# Reshaping a minibinder for the RNA-binding domain of Rho

The target was the RNA-binding domain of transcription termination factor Rho from Salmonella typhi.

Target sequence: DIFGDGVLEILQDGFGFLRSADSSYLAGPDDIYVSPSQIRRFNLRTGDTISGKIRPPKEGERYFALLKVNEVNYDK

Starting binder: SKEIIEKYKQILELALKEKNYTPKQKKIARKLLKKLDNGELDDEIEFQIIQLLYTVAEGLPEPTEFIKKQKKLLREIVKEIANQ

Folding the sequences together gives this model.
């Protein structure tokens, strides 16, 4: 299993990315995609620190995707 | 929900008409559409649909009319999700 973390930025169209400290929280190729359904289900907000299970990009994708939320702001 | 599935199907149907999706990308769109036709929708399918759209959109200096429609449908989906 692959795990990742970052700070959520929700974009205008309603999906988001986890931005890492290694990129100074700027947009980049290491960003982890977060779906609108995950944002709703876990009541996520821009600025939340999120960790969880991730997967690498599939054919036709550019970014890792968040599969399972393990912690939000260090709460399980 | 049935309405969210139908809107994602419309996004994929527009992908099949939009010239800026490659044949490989359209093949992915058709596979996803078949899953939605079977009533399958989960976070993974949502990821694949949205990433397919934005991979194409990010490669363009400006959105086409089909891409604009796809983005509008996504915003509608987000509103419906938020209201549930």
């Amino acid at each position: 299993d692959i795990f990742g973390d970052g700070v959520l930025e929700i974009l205008q169209d309603g999906f988001g990315f986890l931005r890492s400290a290694d990129s100074s929280y700027l947009a980049g190729p290491d960003d982890i995609y977060v779906s609108p359904s995950q944002i709703r289900r876990f009541n996520l907000r821009t600025g939340d620190t999120i960790s969880g299970k991730i997967r690498p990009p599939k054919e036709g994708e550019r970014y890792f995707a968040l599969l399972k939320v393990n912690e939000v702001n260090y709460d399980k | 929900s049935k309405e969210i599935i139908e809107k994602y199907k419309q996004i994929l149907e527009l992908a099949l008409k939009e010239k800026n999706y490659t044949p490989k990308q359209k093949k992915i769109a058709r596979k996803l559409l078949k899953k939605l036709d079977n009533g399958e929708l989960d976070d993974e399918i949502e990821f694949q649909i949205i990433q397919l759209l934005y991979t194409v959109a990010e490669g363009l200096p400006e959105p086409t009319e089909f891409i604009k429609k796809q983005k509008k449908l996504l915003r509608e989906i987000v509103k419906e999700i938020a209201n549930q």

Every structure and outcome below was predicted by computer rather than measured.

## Helix 3 and the surface around Rho's Tyr33

The first variant combined p.Asp43Gln and p.Phe47Asn. The binder's Asp43 had formed a salt bridge with Rho's Arg41, while its Phe47 lay against a patch including Rho's Tyr33, Ala65 and Leu66. The result was a better predicted binder and became the parent for subsequent replacements. Gln43 hydrogen-bonded to Rho's Gln38 and Leu66 backbone, and Asn47 touched only Rho's Tyr33. Either the new bonds or the reduced bulk may have helped.

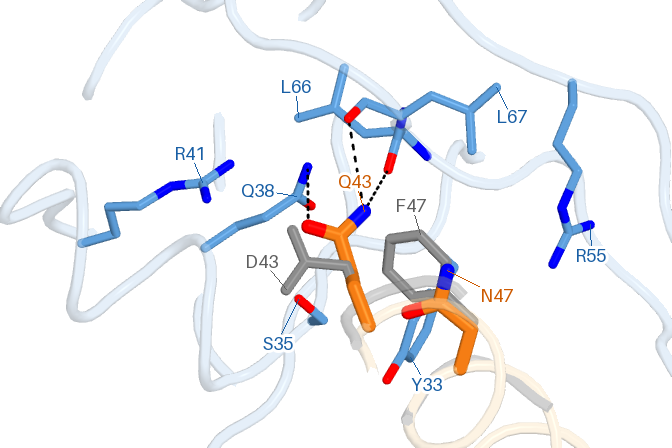
Replacements p.Phe47Asn and p.Asp43Gln, with old side chains gray, new ones orange, and Rho residues including Tyr33, Gln38 and Arg41 blue. Dashes in these pictures mark polar contacts in a single prediction; the description keeps to bonds found in a majority of the models.

Next came p.Glu44Asp, p.Asn47Phe, p.Tyr54Phe and p.Lys71Arg. On Rho, the outgoing residues had contacted Arg55 and Lys58, Tyr33, an aromatic patch around Phe15, and Asp13, respectively. This was a far poorer predicted binder. Asp44 kept both salt bridges, Phe54 kept the patch and Arg71 gained a salt bridge. Suspicion therefore fell on Phe47, whose ring may have crowded Rho's charged Arg55 and Glu61.

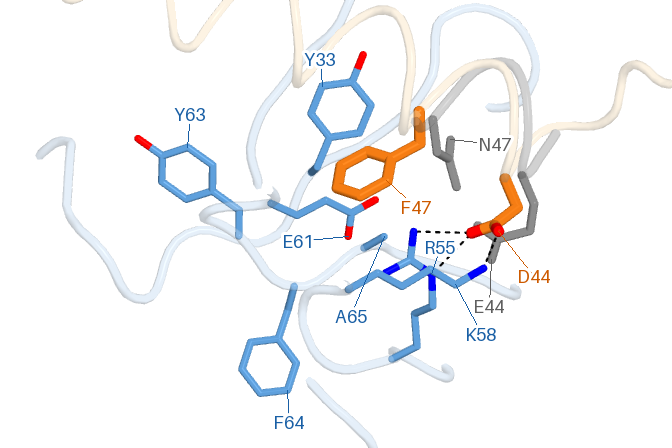
Replacements p.Asn47Phe and p.Glu44Asp beside Rho's Tyr33, Arg55 and Lys58.

Another variant paired p.Asn47Phe with p.Gln51His. Both old residues had touched Rho's Tyr33, and Gln51 also hydrogen-bonded to the target backbone at Arg62 and Tyr63. The pair made a far poorer predicted binder. Phe47 again met the charged residues, while His51 lost Rho's Tyr33 and the Tyr63 bond, perhaps because a rigid ring could not mimic glutamine's flexible amide.

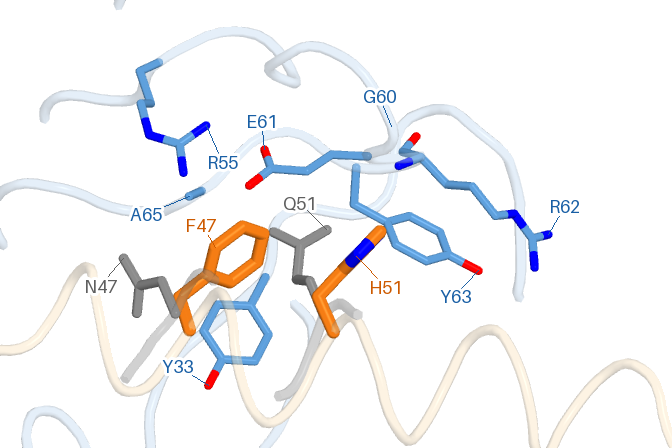
Replacements p.Gln51His and p.Asn47Phe near Rho's Tyr33, Arg62 and Tyr63.

The p.Gln51His replacement was then combined with p.Glu58Gln, p.Gln70Met and p.Lys71Arg. Glu58 had bonded to Rho's Arg62 and Tyr63, Gln70 had no regular partner, and Lys71 touched Rho's Asp13. The variant emerged as a far poorer predicted binder. It could not be placed reliably on Rho, leaving no contacts to interpret.

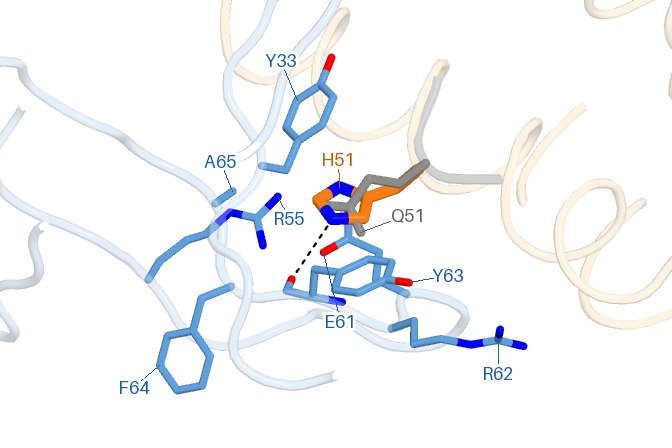
Replacement p.Gln51His with Rho's Tyr33, Glu61, Arg62 and Tyr63.

Two side chains shrank in p.Ile28Val and p.Asn47Ala, where the parent touched Rho's Glu59 and Tyr33, respectively. This gave a better predicted binder, and both replacements were kept. The contact partners were unchanged and did not explain the gain, although alanine's small size and preference for helices may have contributed.

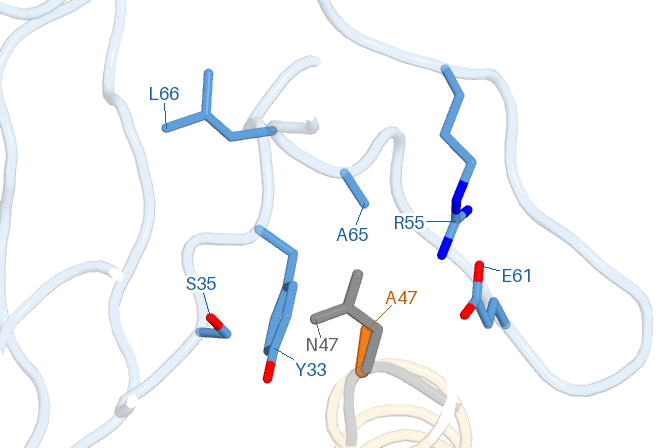
Replacement p.Asn47Ala facing Rho's Tyr33 and Ala65.

## The binder's first helix

The charge reversals p.Glu3Lys and p.Glu6Lys affected residues with no lasting target contact. Predicted binding stayed about the same, and the parent was retained. Neither lysine engaged Rho, probably because both lay too far away.

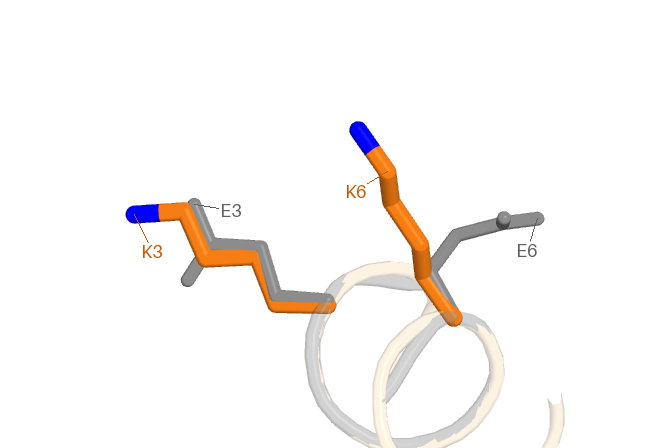
Replacements p.Glu3Lys and p.Glu6Lys, with no Rho residue near enough to draw.

## Helices 3 and 4, from Rho's Arg41 to Asp13

The next variant carried p.Gln43Trp, p.Tyr54Val, p.Glu58Trp and p.Lys71Arg. Gln43 had bonded to Rho's backbone at Leu66 and Leu67, and Tyr54 covered Rho's Leu11, Phe15, Phe17 and Tyr63. Glu58 and Lys71 met the target's Arg62 and Asp13. It was a comparable predicted binder and was not adopted. Trp43 rested against Rho's helix around Gln38. Val54 reached only Rho's Phe15, but Trp58 took over the hydrophobic patch, plausibly compensating for the missing ring.

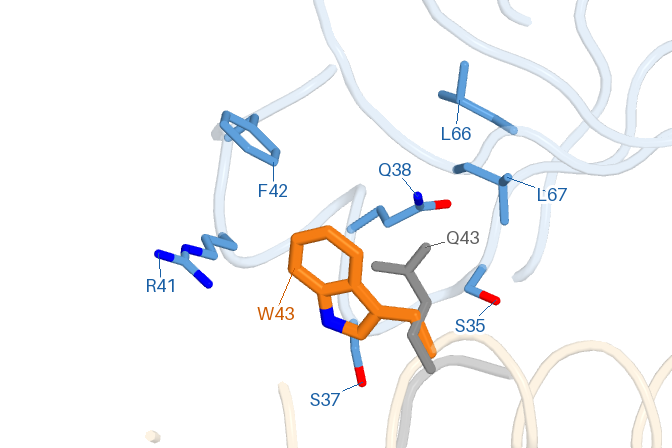
Replacement p.Gln43Trp beside Rho's Gln38, Arg41 and Phe42.

Then came p.Glu44Trp, p.Tyr54Met, p.Val78Arg and p.Ile81Tyr. Glu44 had paired with Rho's Arg55 and Lys58, and Tyr54 covered the hydrophobic patch. Val78 sat against Rho's Gly14 and Pro36, and Ile81 against its Pro36 and Arg40. A far poorer predicted binder resulted. Trp44 gave up both salt bridges, Met54 lost Rho's Leu11, and Arg78 bonded to the target backbone. Lost charge pairing or added bulk could have been responsible.

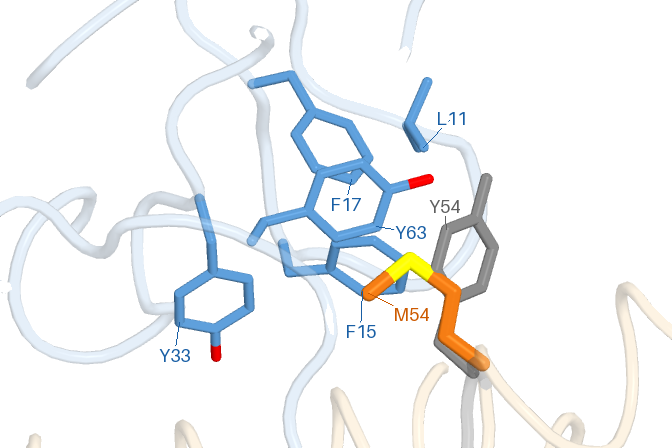
Replacement p.Tyr54Met among Rho's Leu11, Phe15, Phe17 and Tyr63.

In helix 4, p.Lys71Arg and p.Val78Ser changed residues touching Rho's Asp13 and its Gly14 and Pro36, respectively. The variant was neither a better nor a poorer predicted binder, so the parent stayed. Arg71 formed a salt bridge with that aspartate and Ser78 bonded to its backbone, gains perhaps offset by lost packing against the proline.

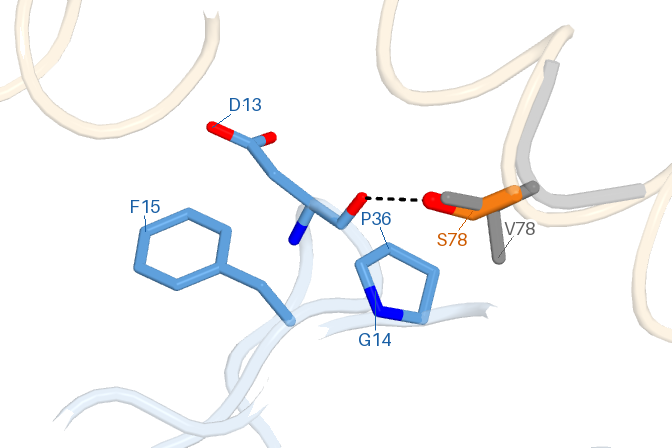
Replacement p.Val78Ser near Rho's Asp13, Gly14 and Pro36.

Both p.Lys71Arg and p.Val78Ser returned alongside p.Gln43Asp and p.Gln48Gly. Gln43 had touched Rho's Gln38 and bonded to the target backbone, while Gln48 leaned on Rho's Lys58. This slightly better predicted binder became the parent. Asp43 restored the salt bridge to Rho's Arg41, and Gly48 only grazed Rho's Glu61. Since the helix 4 pair alone had been neutral, the edge probably involved position 43, position 48 or both.

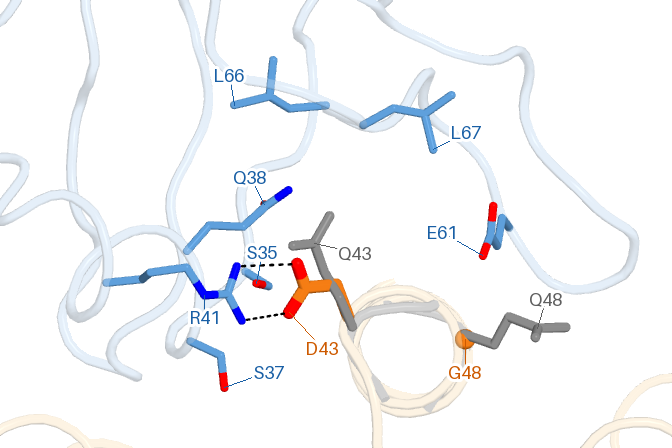
Replacements p.Gln43Asp and p.Gln48Gly with Rho's Gln38, Arg41 and Glu61.

## Polar contacts and Rho's loops

With p.Glu44Asp and p.Arg71His, the changes fell on salt bridges to Rho's Arg55 and Lys58 and to its Asp13. Predicted binding was essentially level, and neither was kept. Asp44 held both bridges and His71 hydrogen-bonded to Rho's Asp13, suggesting some freedom in how these charges were met.

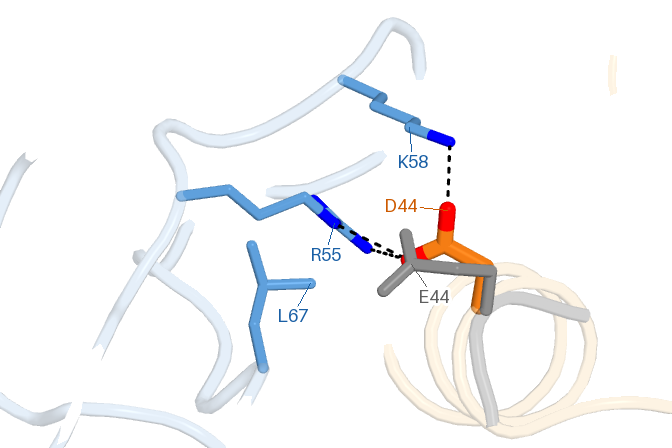
Replacement p.Glu44Asp facing Rho's Arg55 and Lys58.

The following variant introduced p.Glu46Gln and p.Thr55Gln. Glu46 had hydrogen-bonded to Rho's Ser35 and Ser37, while Thr55 skimmed the target loop around Gly60. It proved a similar predicted binder and was set aside. Gln46 kept only a bond to Rho's Ser37, and Gln55 gained one to Rho's Gly60 backbone, possibly an even trade.

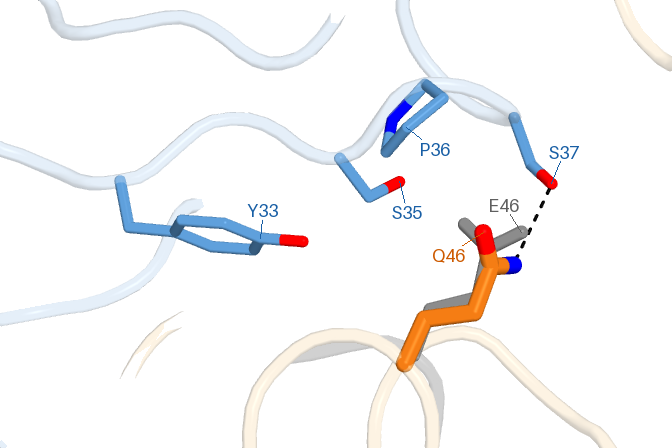
Replacement p.Glu46Gln beside Rho's Ser35 and Ser37.

Before p.Lys24Glu and p.Leu74Phe, Lys24 had brushed Rho's Glu59 and Leu74 had rested on its Asp13 and Phe15. Together they yielded a poorer predicted binder. Glu24 made no stable contact, Phe74 additionally reached Rho's Pro36, and the binder's Tyr54 lost Rho's Phe17 and Tyr63. Charge repulsion at position 24 and packing disturbed by the larger ring were both plausible causes.

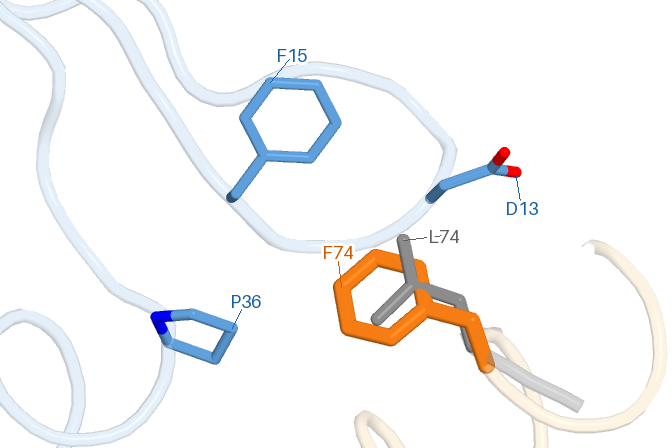
Replacement p.Leu74Phe near Rho's Asp13, Phe15 and Pro36.

## The middle of helix 3 and Rho's Tyr63 loop

Another variant brought together p.Val28Tyr, p.Asp43Lys, p.Gln51Trp and p.Leu52Ser. On Rho, the old residues had contacted Glu59, Arg41, Tyr33 and the Arg62–Tyr63 backbone, and Gly60, respectively. It was a far poorer predicted binder. No trustworthy arrangement emerged, so charge repulsion from Lys43 and crowding by Trp51 remained guesses.

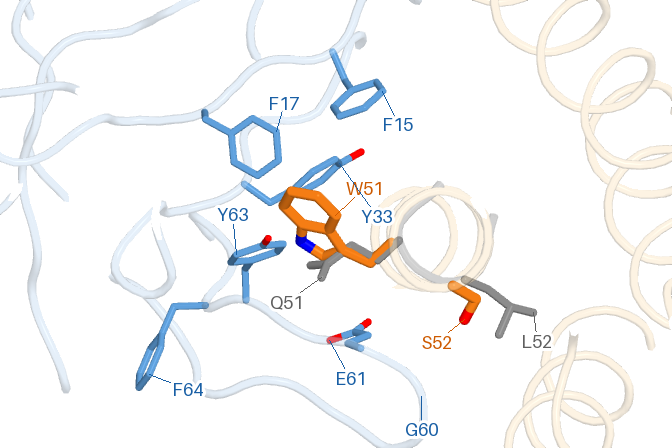
Replacements p.Gln51Trp and p.Leu52Ser with Rho's Tyr33, Gly60 and Tyr63.

The pair p.Gln51Asn and p.Ile81Met shortened the backbone-bonding glutamine and exchanged the residue lying on Rho's Pro36 and Arg40. This too made a far poorer predicted binder. Asn51 preserved both backbone bonds but no longer reached Rho's Tyr33, while the binder's Ala82 lost its bond to Rho's Arg40. Length at position 51 may have mattered, though Met81 could have shared the blame.

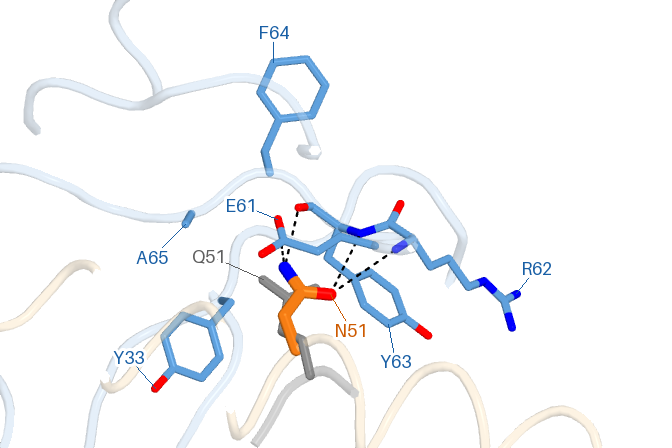
Replacement p.Gln51Asn near Rho's Tyr33, Glu61 and Tyr63.

The replacements p.Asp43Tyr, p.Ala47Leu, p.Gln51Val and p.Glu58Trp ran along helix 3. The two acids had paired with Rho's Arg41 and Arg62, while Ala47 and Gln51 touched its Tyr33. The outcome was a poorer predicted binder. Both salt bridges vanished, and Leu47 spread over more of Rho. Val51 kept its packing but lost the backbone bonds, suggesting that hydrophobic contact could not make up for the polar interactions.

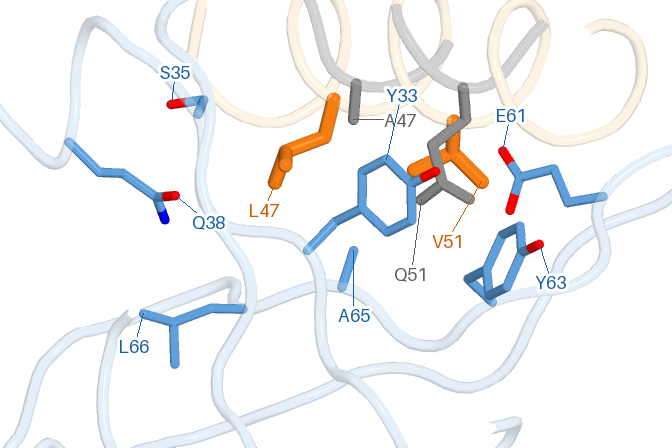
Replacements p.Gln51Val and p.Ala47Leu beside Rho's Tyr33, Tyr63 and Ala65.

## The whole interface

The best design, a far better predicted binder than the start, carried p.Ile28Val, p.Phe47Ala, p.Gln48Gly, p.Lys71Arg and p.Val78Ser.

Final binder: SKEIIEKYKQILELALKEKNYTPKQKKVARKLLKKLDNGELDDEIEAGIIQLLYTVAEGLPEPTEFIKKQRKLLREISKEIANQ

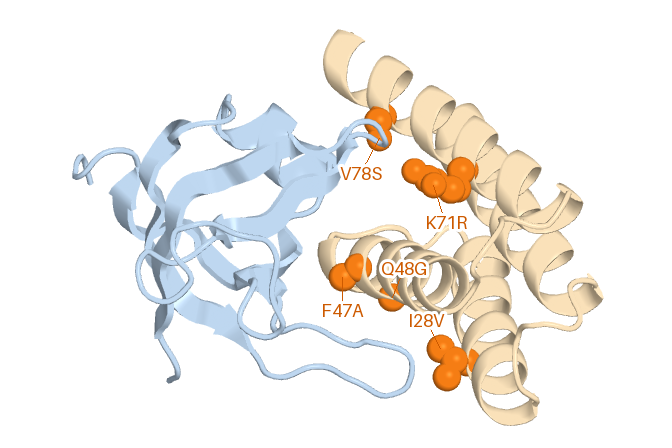
The final complex, with Rho pale blue, the binder pale orange and side chains that differ from the start as orange spheres.

The predictions favored an interface carried by binder helix 3, with a small residue at position 47 against Rho's Tyr33. At position 51, only glutamine was seen both to touch that ring and to bond to the target's Arg62–Tyr63 backbone. They also favored an aromatic side chain, from position 54 or possibly 58, over Rho's Phe15 patch. An acid at position 44 suited Rho's Arg55 and Lys58, while positions 43, 46 and 71 tolerated several ways of meeting their polar neighbors.

No replacement was tested alone, so the warnings apply to combinations. The predictions disfavored every variant that added bulk at position 47 or replaced Gln51, as well as those combining Glu24 with Phe74, or the loss of the acid at 44 with large residues at 78 and 81.